# A nanobody on the loops and strands of a PPPDE domain

The surface this nanobody covers on its target, a PPPDE domain-containing protein from Herpotrichiellaceae, combines exposed hydrophobic loops with neighboring strands that carry aromatic, aliphatic and charged side chains. All structures and binding outcomes described here come from computation, not measurement.

Target sequence: MATYNVYIAEYISMPIFHNLLYIEFEPGKGRMYHVTGGHNVGWQYETREKDKIDDSIQFYGKHPKGTIAGADLQKVDQICRTVPMPRNQVLYGVPRNKDCRHWVLDALAKMEQQGVFKPSK

Starting nanobody: QVQLQESGGGLVQPGGSLRLSCAASGFSISNYDMYWVRQAPEKGLEWVSVIDDSGSYAYYADSVKGRFTVSRDNAKNTLYLQMNSLKPEDAAQYYCAKGSNRGYGIDDDVRGQGTQVTVSS

The two are predicted to dock like this:
Amino acid sequence: MATYNVYIAEYISMPIFHNLLYIEFEPGKGRMYHVTGGHNVGWQYETREKDKIDDSIQFYGKHPKGTIAGADLQKVDQICRTVPMPRNQVLYGVPRNKDCRHWVLDALAKMEQQGVFKPSK
Amino acid sequence: QVQLQESGGGLVQPGGSLRLSCAASGFSISNYDMYWVRQAPEKGLEWVSVIDDSGSYAYYADSVKGRFTVSRDNAKNTLYLQMNSLKPEDAAQYYCAKGSNRGYGIDDDVRGQGTQVTVSS
């Protein structure tokens, strides 16, 4: 049975580097799951197929996080669509600002909770 | 139509300086993050620098930090790269690129035709 490496990929962007969930099927080839837009225009979920990640001018790096079984791959998109969009809010006077980085961590946590994602170490 | 025209490349000795310009037409750079990337012969694209739409934040590849400075003049619709302390490994075709206005968009950048930087040993 195939297993795939799961990464947080970083893409160069402003004001912070963008984080994406990246599942690699072969070296440099895989699928990205992320949110775009931002608080001003509204966050949107999207996926992208990558043929060669190193050919992207924005690609900065990837950080291994664990694995997924190939049999569970089609569940990833379904789970990601259930992850709430990042929100800026103030609760009892304390800012709780989230962005694309938190969305990726929340997606990984939800995939782990559902037994789809196997964290390393 | 969206166009980017790089200029200012040339032959320089190690330790020398060059200033690259990127003139944009068909759009206003004031709405976009702007990038410098480079490509040496038989190598992939290498990110050099990014600067946000207002010019308040800039990031650099580790290989050029402290030697290169990106800047923009939104009124002149022009991006610049000041390159100091040039090394033979900096020799490449240099491209400017327009980022996405979607916020954290990927793979929708546009780049110019480039300008050649040659560093003679």

Positions are numbered sequentially along each chain, without an antibody scheme. In the starting model, CDR1 and CDR2 cover the target loop from I12 to F17, framework side chains meet target I57, and CDR3 reaches across target Y11, H18, H34 and W43. Each mutant is made from, and compared with, the working design, the best one up to that point.

## Around target I57 and Q58

The first mutant swaps Y to F at position 35 in CDR1 and D to Y at position 109 in CDR3, and it scores level with the starting design. Lacking a hydroxyl, F35 still touches target I12 but loses the hydrogen bonds to that residue's backbone and to target Q58. The new Y109 keeps the contact with target I57 and bonds to Q58 itself, so gain and loss may cancel. Neither swap is kept.

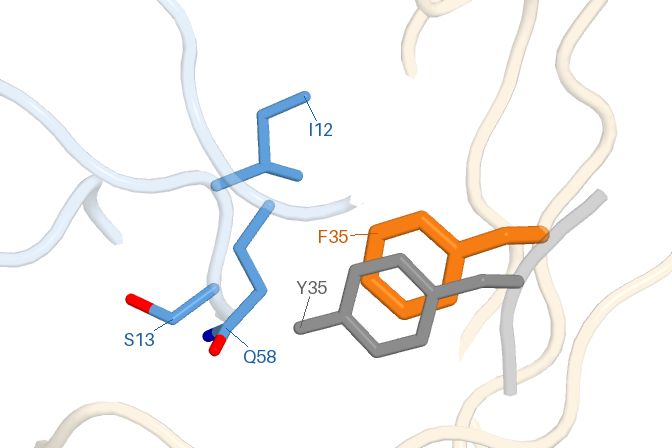
Y to F at position 35, with the old side chain in gray, the new one in orange, and target I12, S13 and Q58 in blue. Here and below, any dashes link polar atoms that lie close in one sampled model; the discussion ignores those that don't recur across predictions.

Pairing I to V at position 51 in CDR2 with D to R at position 109 is predicted to be severely damaging. Binder I51 has no stable contact, while D109 lies against target I57. The mutant cannot be placed reliably on the target, so contacts offer no explanation. The charge reversal is a plausible but unisolated cause, and the starting design stays.

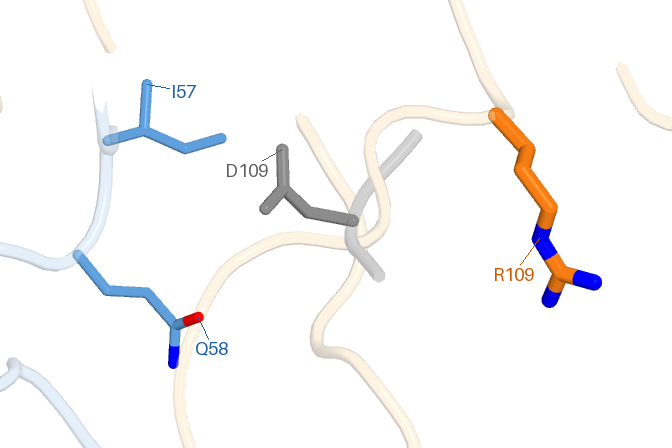
D to R at position 109 beside target I57 and Q58, with the mutant laid onto the earlier design's pose.

## CDR2 behind the contact surface

With D to P at position 53, the nanobody comes out ahead in the prediction. Neither residue makes lasting contact with the target, although a salt bridge appears elsewhere, between binder D108 and target R48. Proline restricts the backbone and may act indirectly by steadying CDR2. This mutant becomes the working design.

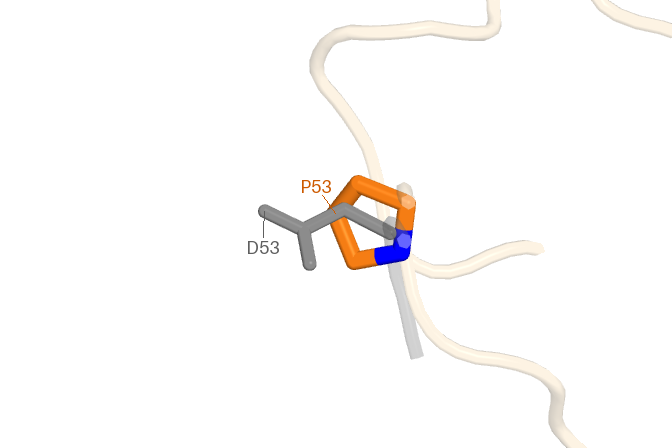
D to P at position 53, with no target residue close enough to be drawn.

## CDR3 against the strands

A mutant carrying G to P at position 105 and I to V at position 106 scores far below the working design. Before the swaps, the G105 backbone bonds to target Q58, and I106 rests among target Y11, L20, M32, H34 and R48. Afterward, no trustworthy arrangement of the complex emerges. Proline may forbid a conformation that glycine allows, but this mutant cannot separate the two swaps, and it is dropped.

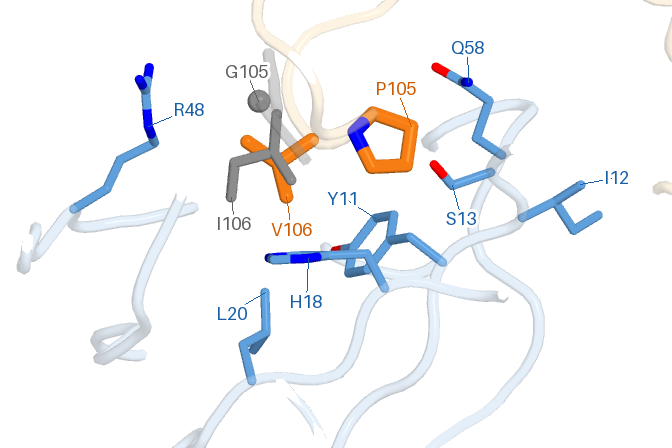
G to P at position 105 and I to V at position 106, near target Y11, L20, R48 and Q58.

Swapping Y to H at position 104 is computed to be unfavorable. The tyrosine nestles among target S13, I16, H18, W43 and C100. Histidine retains I16, H18 and W43 but no longer reaches S13 or C100, and the salt bridge from binder R102 to target E46 also disappears. The smaller, more polar ring probably fills this hollow less well, so Y104 stays.

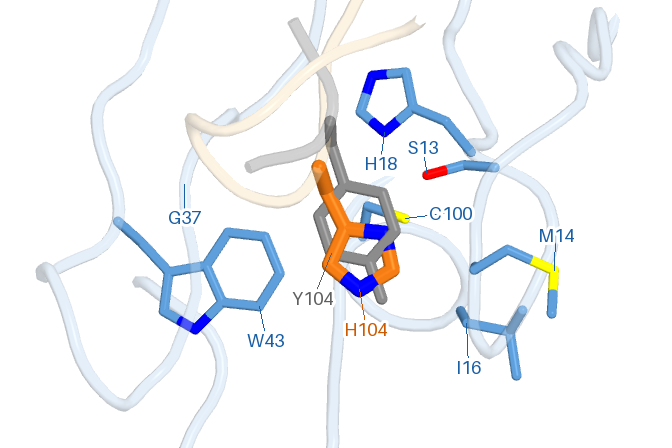
Y to H at position 104 among target S13, I16, H18, W43 and C100.

The mutant with Y to R at position 104 is predicted to bind far worse. Arginine gives up all the tyrosine's partners and lies against target G37, while binder G103 and G105 lose their backbone bonds to the target. A flexible, charged chain seems a poor substitute for a broad ring in this largely nonpolar site. The swap is discarded.

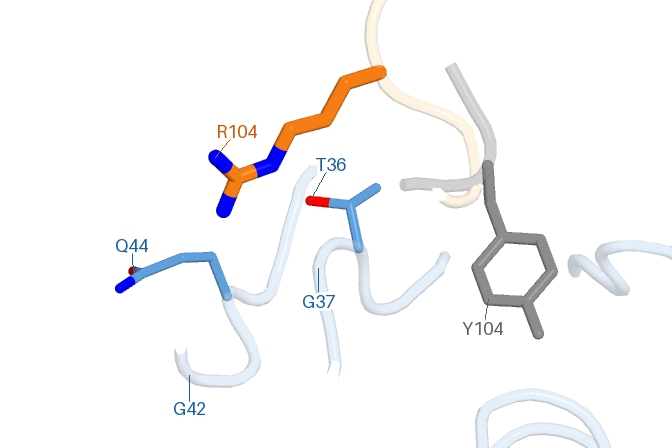
Y to R at position 104 near target T36, G37, G42 and Q44, with the old binder laid onto the new pose.

## CDR2 over target M14

Y to S at position 57 is predicted to be advantageous. Both side chains only graze target M14, so the local contacts do not explain the gain. Elsewhere, binder D33 acquires a hydrogen bond to the M14 backbone, while the binder's G105 bond and D108 salt bridge lapse. Removing a bulky ring may let the loops settle differently. S57 joins the working design.

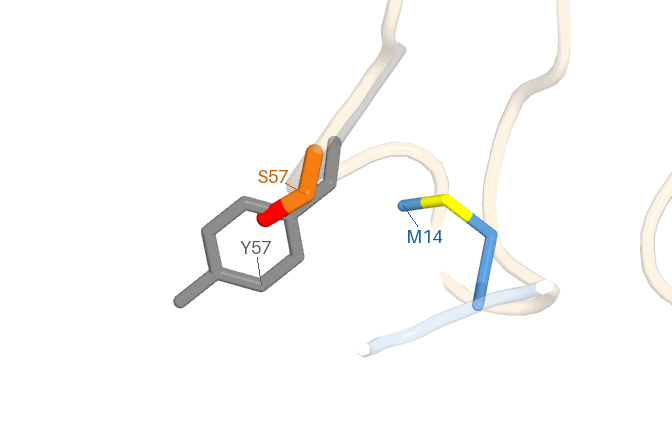
Y to S at position 57 beside target M14.

Changing V to A at position 50 puts the mutant behind in the prediction. Valine spans target I12 and M14, whereas alanine reaches only M14, and binder D52 also loses touch with that methionine. The branched side chain probably fills hydrophobic space that a methyl group leaves empty. V50 is retained.

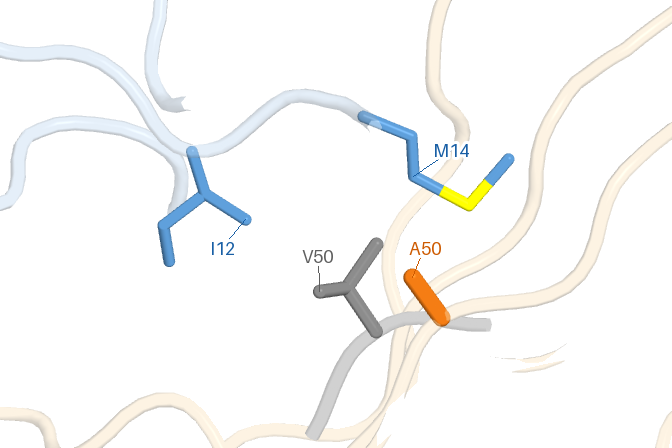
V to A at position 50 beside target I12 and M14.

## CDR3 near target Y11 and H34

The next mutant combines S to T at position 28 in CDR1 with I to V at position 106, and it scores above the working design. Position 28 has no regular partner on the target in either form. V106 keeps target Y11, H34 and the backbone bond to R48, and touches target M32 in place of L20. Its location makes valine the likelier contributor, though neither swap is isolated. Both are carried forward, and the result suggests that proline caused the trouble in the earlier pairing with V106.

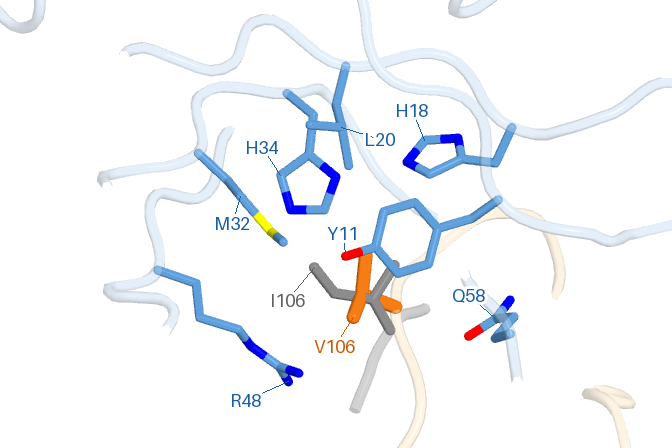
I to V at position 106 among target Y11, L20, M32, H34 and R48.

V to L at position 106 is predicted to be damaging. Leucine regains target L20 and loses target M32, much like the earlier isoleucine. Since both larger residues belong to lower-ranked designs, the site may prefer a compact side chain to a longer reach. V106 remains.

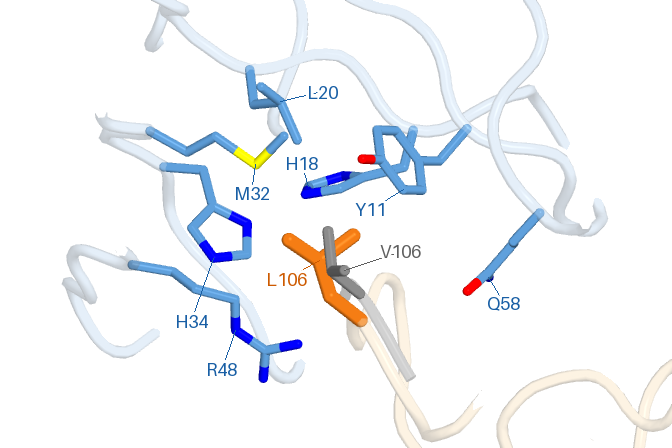
V to L at position 106 among target Y11, L20, M32, H34 and R48.

With G to Q at position 105, the nanobody is predicted to bind worse. The glycine's backbone bond to target Q58 gives way to glancing contacts with target T36, E46 and Q58. As with proline, the loop may miss glycine's small size and backbone freedom, and G105 is kept.

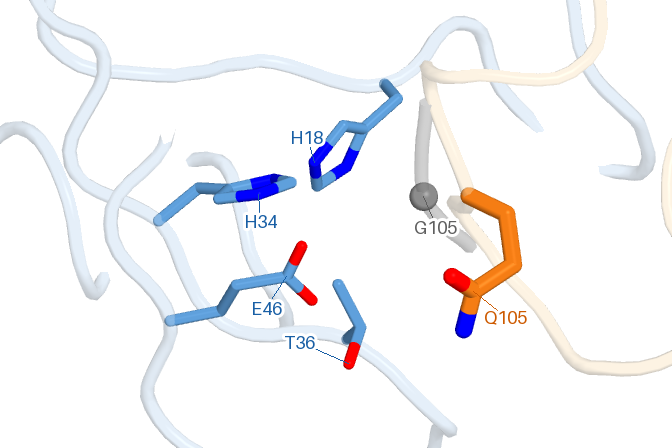
G to Q at position 105 near target H18, H34, T36 and E46.

## CDR1 against target S13 and M14

Together, D to P at position 33 and I to Y at position 51 come out far behind in the prediction. P33 still touches target M14 but lacks the aspartate's hydrogen bond to its backbone, and Y51 loses the isoleucine's faint contact with M14. Proline could distort CDR1, or tyrosine could crowd the base of CDR2. The cause is unresolved, and neither is adopted.

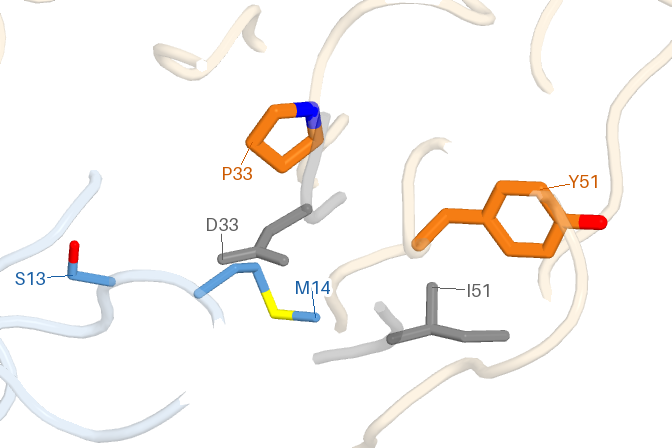
D to P at position 33 and I to Y at position 51, with target S13 and M14.

D to I at position 33 is computed to be favorable. Isoleucine also forfeits the bond to the target M14 backbone, so that bond is evidently dispensable. It lies against both S13 and M14 of the target, while binder Y104 gains contact with M14 and binder Y95 with target I57. A branched hydrocarbon probably suits the methionine better than a carboxylate does. I33 enters the working design.

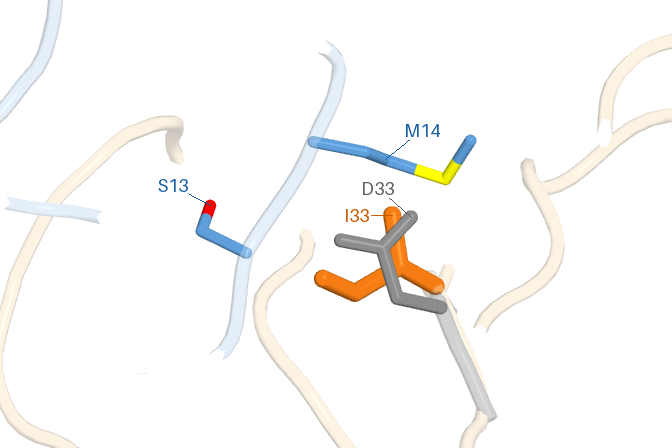
D to I at position 33 beside target S13 and M14.

A mutant with I to L at position 33 and P to D at position 53 scores below the working design. Leucine meets the same target residues as isoleucine, and position 53 stays out of contact, but binder Y104 slips away from target C100. Undoing the previously favorable proline may account for the loss, although leucine's shape could also matter. I33 and P53 stay.

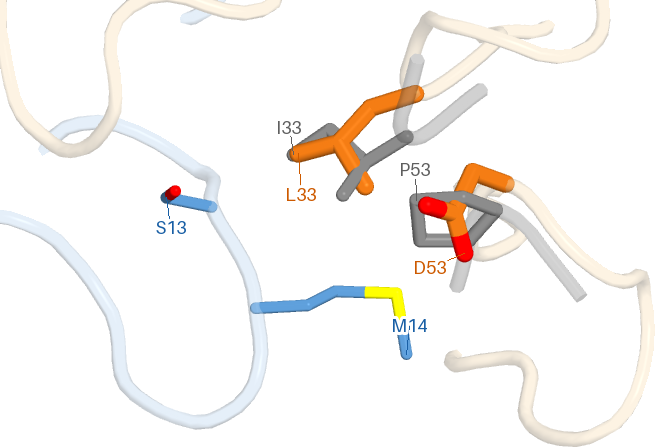
I to L at position 33 and P to D at position 53, with target S13 and M14.

## The rim at target G37

G to K at position 103 in CDR3 is predicted to be tolerated, with no clear change. Glycine only brushes target G37, and lysine makes fuller contact with it. Extra contact at this apparently exposed edge seems to add little, and the swap is not kept.

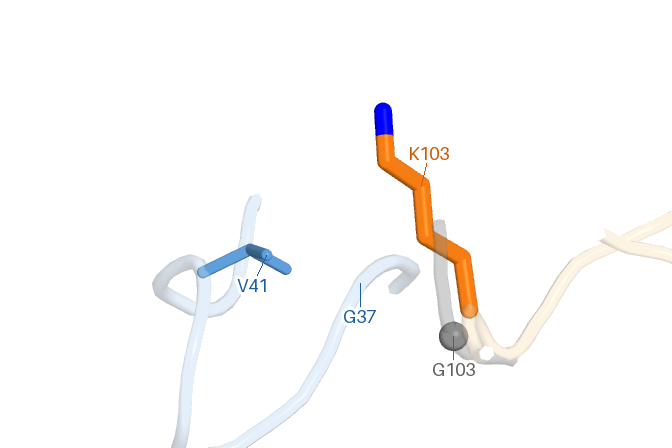
G to K at position 103 beside target G37 and V41.

## The interface as a whole

The best design carries T28, I33, P53, S57 and V106. It comes out far ahead of the starting nanobody in the prediction, and its interface is modelled with confidence.

Final nanobody: QVQLQESGGGLVQPGGSLRLSCAASGFTISNYIMYWVRQAPEKGLEWVSVIDPSGSSAYYADSVKGRFTVSRDNAKNTLYLQMNSLKPEDAAQYYCAKGSNRGYGVDDDVRGQGTQVTVSS

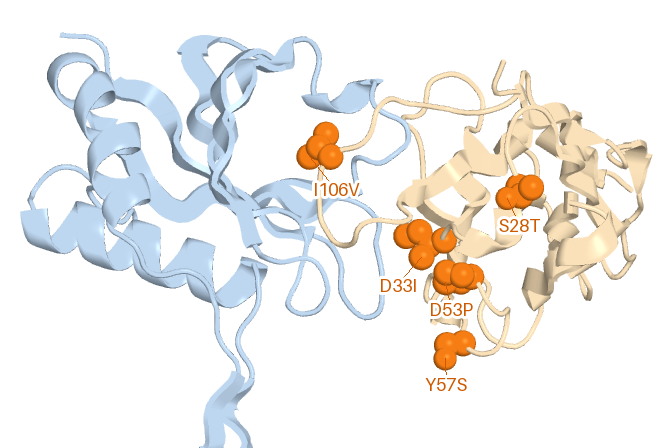
The final complex, with the target in pale blue, the binder in pale orange, and side chains that differ from the start as orange spheres.

The predictions favor hydrophobic cover for the target's I12 to M14 stretch, supplied by binder I33 and V50 alongside the rings of Y35, W47 and Y59. Framework residues, including V37 and L45, surround target I57. In CDR3, the preferred pattern is tyrosine at 104 for the hollow by target H18 and W43, glycine at 105, and a compact valine at 106 against target Y11 and H34. At the margin of the interface, CDR2 fares better with proline at 53 and a small serine at 57.

The predictions argue against a smaller or charged residue at binder position 104, a side chain at 105, leucine at 106 and trimming V50. Proline at 33, arginine at 109 and swaps at 51 also warrant caution, although each appears only as half of an unfavorable pair.